# Editing a nanobody against a colicin D immunity domain protein

The target is a bacterial colicin D immunity protein domain-containing protein.

Target sequence: MNLNEFKDCLAKIRENKENRAAQVQNFQNKIWNDEFDNMPENEKEILRTLAYDLDYYEPAQELRSEDPSYYGDERLVLEIEKVLSLL

Starting nanobody, numbered sequentially along the chain: QVQLVESGGGSVQAGGSLRLSCAASGSTFSYLRMAWFRQAPGKGREGVAVIGRTGHYADAVKGRFTISQDNAKNTLYLQMNSLKPEDTAMYYCAARPPGGRLHGLLEDEGYDYWGQGTQVTVSS

In silico complex, binder last:
Amino acid sequence: MNLNEFKDCLAKIRENKENRAAQVQNFQNKIWNDEFDNMPENEKEILRTLAYDLDYYEPAQELRSEDPSYYGDERLVLEIEKVLSLL
Amino acid sequence: QVQLVESGGGSVQAGGSLRLSCAASGSTFSYLRMAWFRQAPGKGREGVAVIGRTGHYADAVKGRFTISQDNAKNTLYLQMNSLKPEDTAMYYCAARPPGGRLHGLLEDEGYDYWGQGTQVTVSS
Repeated sequence: MNLNEFKDCLAKIRENKENRAAQVQNFQNKIWNDEFDNMPENEKEILRTLAYDLDYYEPAQELRSEDPSYYGDERLVLEIEKVLSLL
Repeated sequence: QVQLVESGGGSVQAGGSLRLSCAASGSTFSYLRMAWFRQAPGKGREGVAVIGRTGHYADAVKGRFTISQDNAKNTLYLQMNSLKPEDTAMYYCAARPPGGRLHGLLEDEGYDYWGQGTQVTVSS
């Protein structure tokens, strides 16, 4: 995927609650399978940092309420907006 | 291939402090999810702490232990304060690929790489 395709992927996750957990996992899979197409290293690093932090995204509130280290949809949207502003 | 080597274990009186280190070598894996586990005599291996933005800790160590990692991400630390006799265990550094399920981060099944362990003994 190129930079614009990754930006579109993140924008869809931000805007669409349906299948959001599956879309997050798909984004992480693309990052960790190194599926970058002609991208600068700085932008790859920004995306890797986000994908790494997303290990703590837990959409299920009952699983999340047991430990404050996990976060839900509200924080996810803020993290995505921050990354999109840096790209 | 990742190799993990723990150090900093030892004997200390209750209330004391220790700092464990884990050096990672081999392939550079800046994005491995690293953690500390421990195993007391006659018990199963249990998760202690997992690196992250705030870290994720077992309830028994919250507020007393702090996990951290250096900027190069090749050394993991565990600062252990207010140590108790029940903290006596062999402490292991472990690493897994990122992108796993969050509720399994303290579970040893997800971790592919393990160090040899360093002994921590806390006397009353």

All structures and binding effects here are computed predictions, not experimental findings.

## Round 1: Y31S

Would Y31S be expected to mature affinity? No, predicted affinity erodes sharply. The binder's Y31, in CDR1, lies against target W32, R48 and Y52 and hydrogen-bonds to target E45. Serine is probably too small to cover this helical surface, and the variant has no reliable docking position.

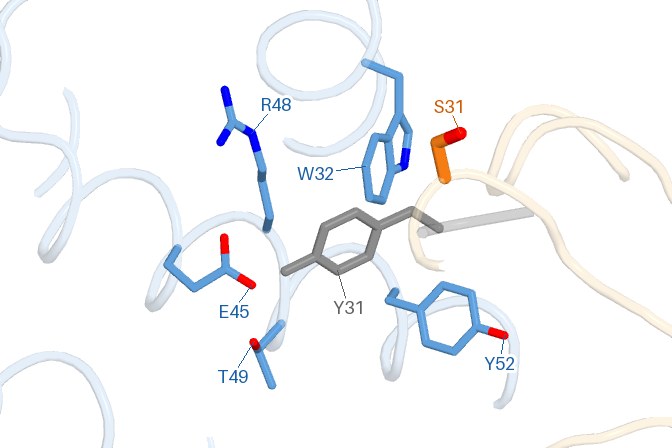
Y31S laid onto the incumbent's pose near target W32, E45, R48 and Y52, with the old side chain gray, the new one orange and target residues blue. Here and below, any dashes link polar atoms that lie close in one sampled model; only those that persist from model to model count as bonds in the text.

## Round 2: P98A

Is the P98A variant predicted to bind worse? Yes, plainly worse. Proline and alanine at this CDR3 position both touch target W32 and Y52, so the contacts alone don't explain the drop. Proline may offer a snugger fit or usefully stiffen the loop.

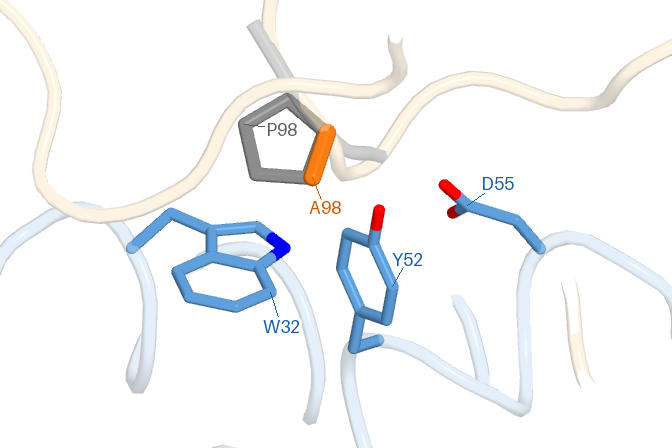
P98A beside target W32, Y52 and D55.

## Round 3: R33F

True or false: R33F and the incumbent are predicted to bind about equally? False; the variant is modelled as far weaker. R33, in CDR1, rests against target Y52, hydrogen-bonds to its side chain and backbone, and forms a salt bridge with target D55. Phenylalanine's nonpolar ring cannot supply those bonds, which may be why no convincing complex emerges.

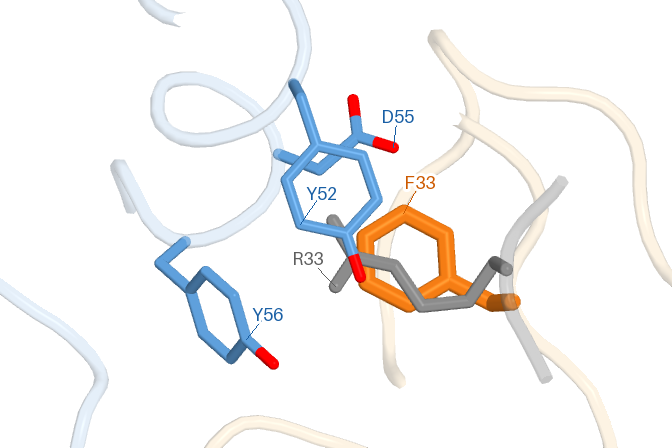
R33F beside target Y52, D55 and Y56.

## Round 4: R101T

How does R101T alter the predicted interaction? It leaves its strength about the same. The CDR3 arginine's salt bridge to target E58 disappears and threonine finds no lasting partner, while binder R53 gains contact with target R75. The bridge looks dispensable, but the incumbent stays.

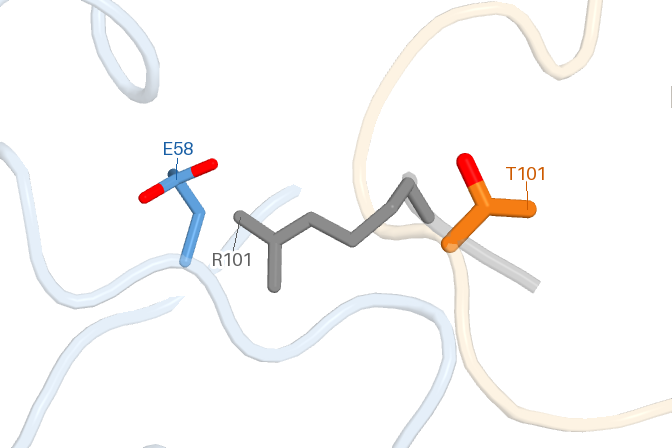
R101T beside target E58.

## Round 5: Y31L

What effect does Y31L have on predicted binding? A very unfavourable one. The model cannot place this variant with confidence. Leucine is hydrophobic but lacks tyrosine's flat face and hydroxyl, suggesting that greasiness alone doesn't satisfy the patch around target W32, R48 and Y52.

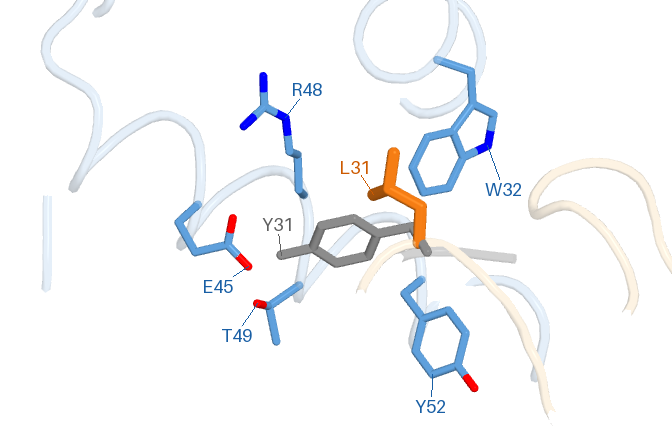
Y31L among target W32, E45, R48, T49 and Y52.

## Round 6: G99D

Does G99D count as affinity maturation in the model? No, computed affinity falls steeply. The backbone of G99, in CDR3, hydrogen-bonds to target D55, whereas the variant has no dependable pose. Aspartate could crowd this close approach, and its negative charge would be expected to repel D55.

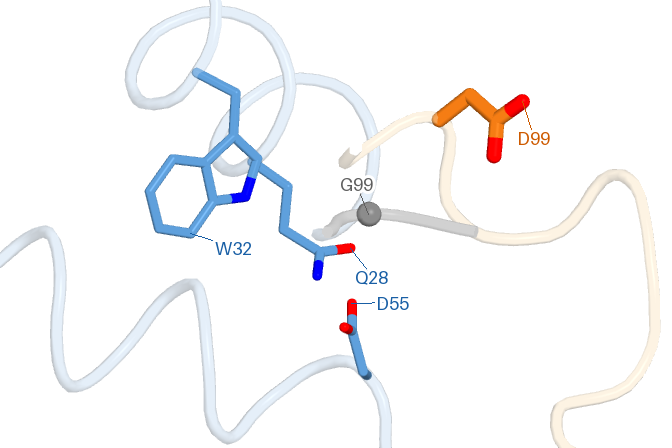
G99D laid onto the incumbent's pose near target Q28, W32 and D55.

## Round 7: Y31F/L32M/L102R/L105A

Should we expect Y31F/L32M/L102R/L105A to bind worse? Yes, the prediction is far worse, and the docking becomes uncertain. In CDR1, Y31F removes the hydroxyl that reaches target E45, and L32M alters a residue whose backbone bonds to target Y52. In CDR3, L102 normally leans on target Y56 and Y70, and L105 on Y56. Making one leucine charged and the other small could spoil that hydrophobic contact, but no single edit can be blamed.

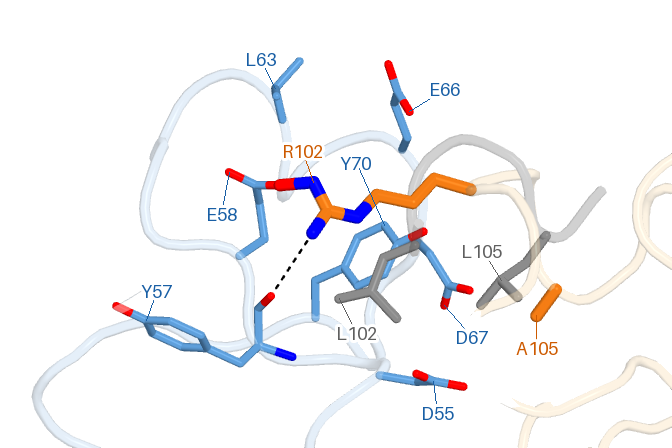
L102R and L105A near target D55, Y57, E58, L63, E66, D67 and Y70.

## Round 8: P98F

Is it true that P98F about matches the incumbent in predicted binding? No; it comes out far worse, without a trustworthy pose. An aromatic ring might seem suited to target W32 and Y52, proline's neighbours. With alanine also losing, the likelier reading is that this spot favors proline's compact shape and constrained backbone.

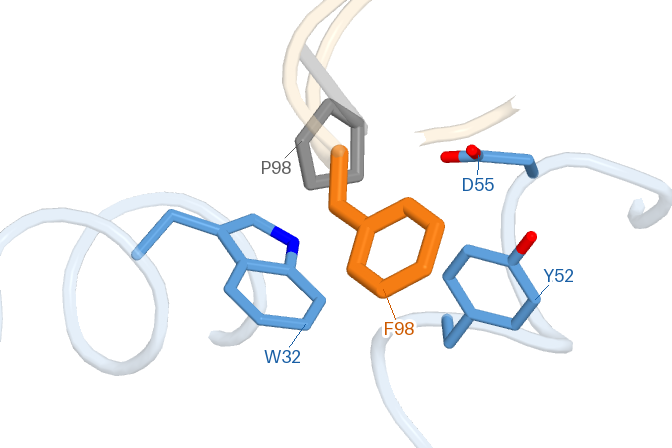
P98F laid onto the incumbent's pose near target W32, Y52 and D55.

## Round 9: Y31V

What does Y31V do to the modelled interaction? It greatly diminishes it, leaving the binder's placement unresolved. Short, branched valine presumably cannot span target W32, R48 and Y52 as tyrosine does, and it has no polar group for target E45.

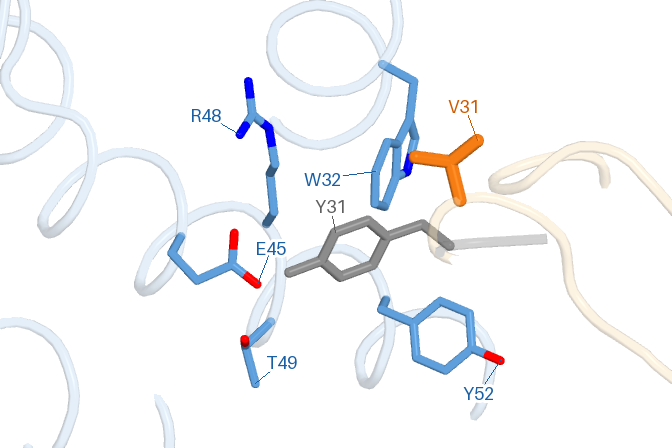
Y31V laid onto the incumbent's pose near target W32, E45, R48 and Y52.

## Round 10: Y31W

How would you characterise the effect of Y31W? Favourable: predicted binding improves. Tryptophan keeps the contacts with target W32, R48 and Y52 and adds T49, although the hydrogen bond to E45 goes. Given the results for serine, leucine and valine, broad aromatic coverage seems to matter more than that bond.

Elsewhere, binder R101 gains hydrogen bonds to the backbone of target D55 and Y57, and binder H103 leaves target L63. The Y31W variant becomes the incumbent.

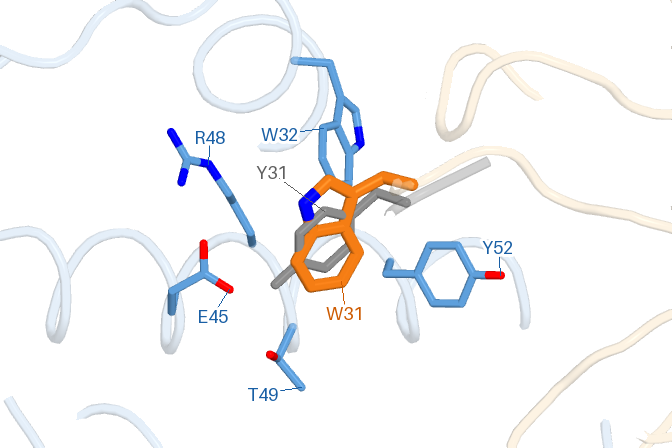
Y31W among target W32, E45, R48, T49 and Y52.

## Round 11: R33F

With W31 in place, would R33F mature affinity? No, predicted affinity again drops heavily, and no credible pose is found. The incumbent's R33 retains its bonds to target Y52 and D55 and now also touches target Y56. Tryptophan nearby apparently cannot make up for a nonpolar ring here.

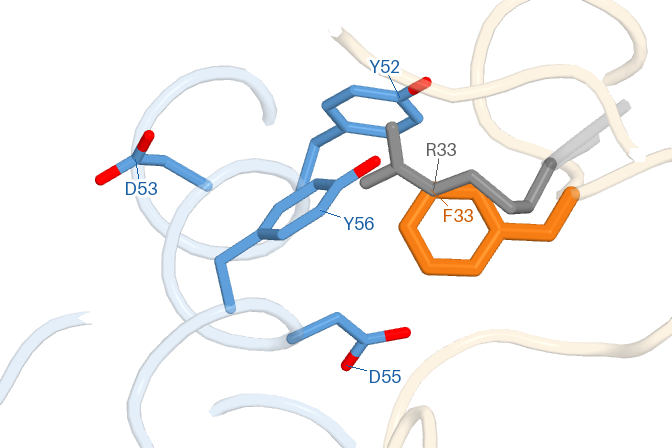
R33F beside target Y52, D53, D55 and Y56.

## Round 12: G52M

Is G52M going to weaken predicted binding? No, it strengthens it. G52, in CDR2, only grazes target Y56, while methionine reaches target Y56, D67, S69 and Y70. Its long, flexible side chain plausibly fills space that glycine leaves empty.

The pose also shifts. Binder V50 and I51 lose their backbone hydrogen bonds to target Y56, but binder R33 now hydrogen-bonds to that tyrosine and sits against target D55. Binder R53 settles against Y56 and gives up a salt bridge with target E79. The incumbent now carries Y31W/G52M.

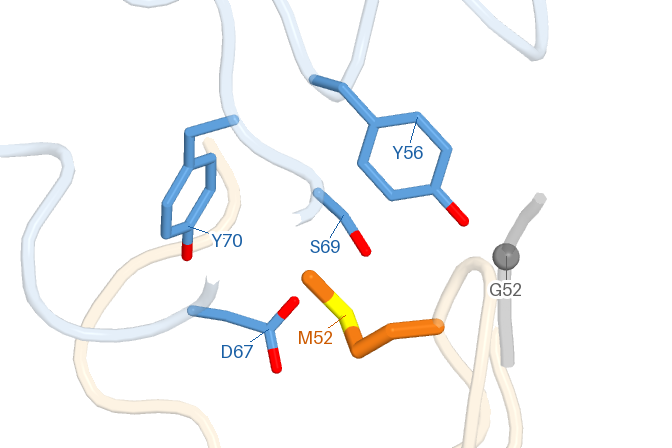
G52M among target Y56, D67, S69 and Y70.

## Round 13: H56Y/G99E/H103G/L106M

True or false: H56Y/G99E/H103G/L106M leaves predicted binding about level? False; it is far worse, with no well-defined complex. In the incumbent, CDR2's H56 touches target E66 and hydrogen-bonds to D67. In CDR3, the G99 backbone bonds to target Q25 and D55, H103 engages target E58, L63 and Y70, and L106 has no consistent partner.

H103G removes a contacting side chain, and G99E echoes round 6 by putting an acid near target D55. Either could hurt, but the edits cannot be separated.

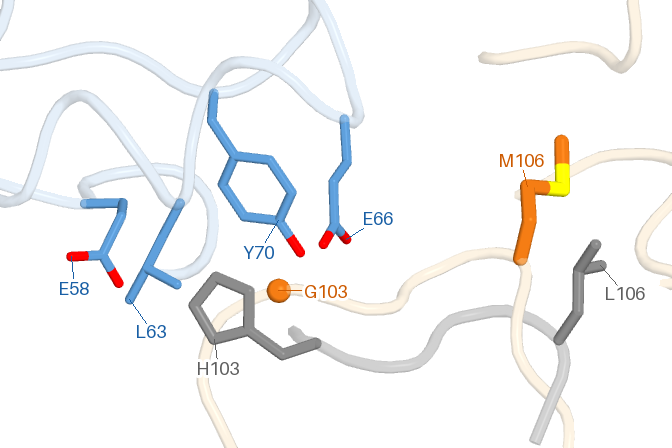
H103G and L106M near target E58, L63, E66 and Y70.

## Round 14: R33Y

How does R33Y change the computed interaction? It weakens it greatly. Tyrosine still touches target Y52 and D55 and hydrogen-bonds to D55, but the salt bridge and the bonds to Y52 and Y56 are gone. Binder M52 loses target S69 and Y70, and binder R53 loses its backbone bond to S69, though binder H103 gains a bond to target E66. As with phenylalanine, a six-membered ring may fit this polar site poorly.

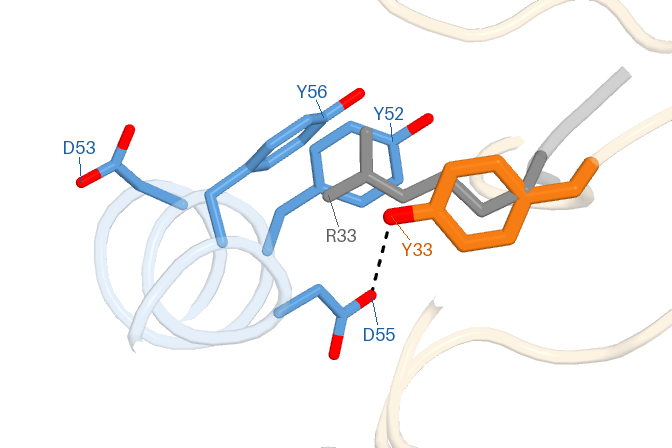
R33Y beside target Y52, D53, D55 and Y56.

## Round 15: G100T

What is the predicted effect of G100T on binding? Neutral: it is essentially unaltered. Glycine and threonine at this CDR3 position both just brush target D55, so the added side chain appears to have little to engage. The incumbent keeps its glycine.

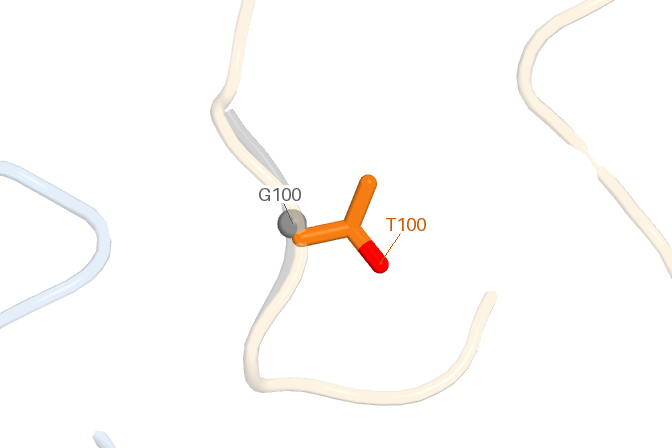
G100T, with no target residue close enough to be drawn.

## Round 16: R33H/G100T/E109D/G110E

Would R33H/G100T/E109D/G110E be considered affinity-maturing? Yes, predicted affinity rises. H33 gives up arginine's salt bridge and its contact with target Y56, but it nestles against target Y52 and D55 and hydrogen-bonds to both. Its small, polar ring may fit where phenylalanine and tyrosine do not.

In CDR3, the backbones of T100 and L102 now bond to target D55, and R101 bonds to the backbone of target Y57 and lies along E58. Binder positions 109 and 110 make no persistent target contact before or after. Binder M52 loses target S69, and binder H103 its packing with target E58 and Y70.

G100T alone was neutral and the other edits are untested singly, so the credit belongs to the set. All four are carried forward.

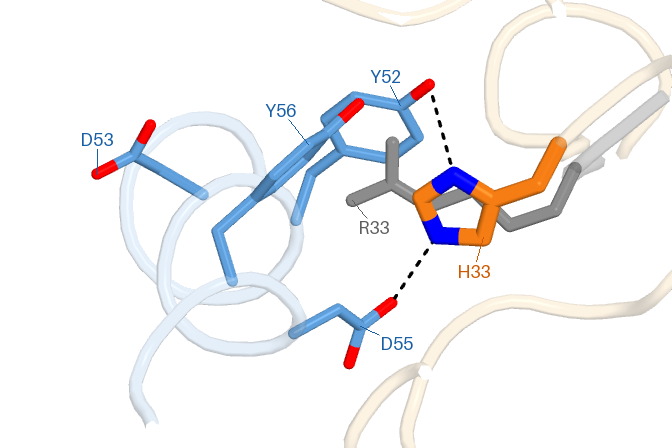
R33H beside target Y52, D53, D55 and Y56.

## What this target wants

The best design carries Y31W/R33H/G52M/G100T/E109D/G110E. It is predicted to bind far better than the start, with a confidently modelled interface.

Final sequence: QVQLVESGGGSVQAGGSLRLSCAASGSTFSWLHMAWFRQAPGKGREGVAVIMRTGHYADAVKGRFTISQDNAKNTLYLQMNSLKPEDTAMYYCAARPPGTRLHGLLEDDEYDYWGQGTQVTVSS

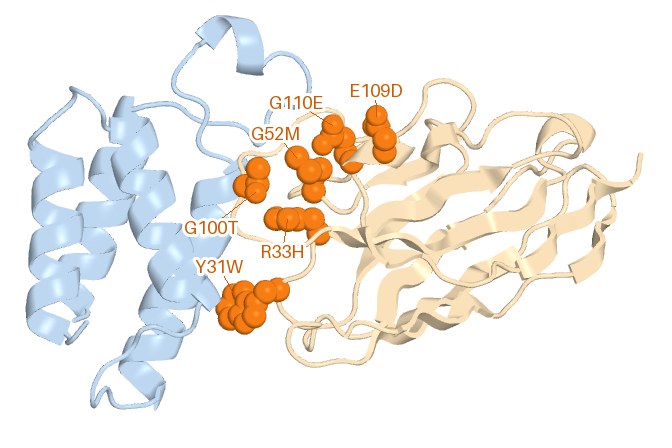
The final complex, with the target pale blue, the binder pale orange and side chains that differ from the start as orange spheres.

The predictions favor a large aromatic at binder position 31, with tryptophan covering target W32, R48, T49 and Y52, and proline at 98 against target W32. Binder position 33 does best with a side chain that hydrogen-bonds to both target Y52 and D55: arginine, or histidine alongside its companion edits. At binder position 52, methionine beats glycine, ending up against target Y56 and D67.

The binder's CDR3 backbone also holds target D55, which argues for keeping G99. L102, against target Y56 and Y70, looks worth preserving too, though it is never edited alone. Binder positions 100 and 101 each tolerate threonine.

The predictions advise against small or aliphatic residues at binder position 31, phenylalanine or tyrosine at 33, alanine or phenylalanine at 98, and an acid at 99.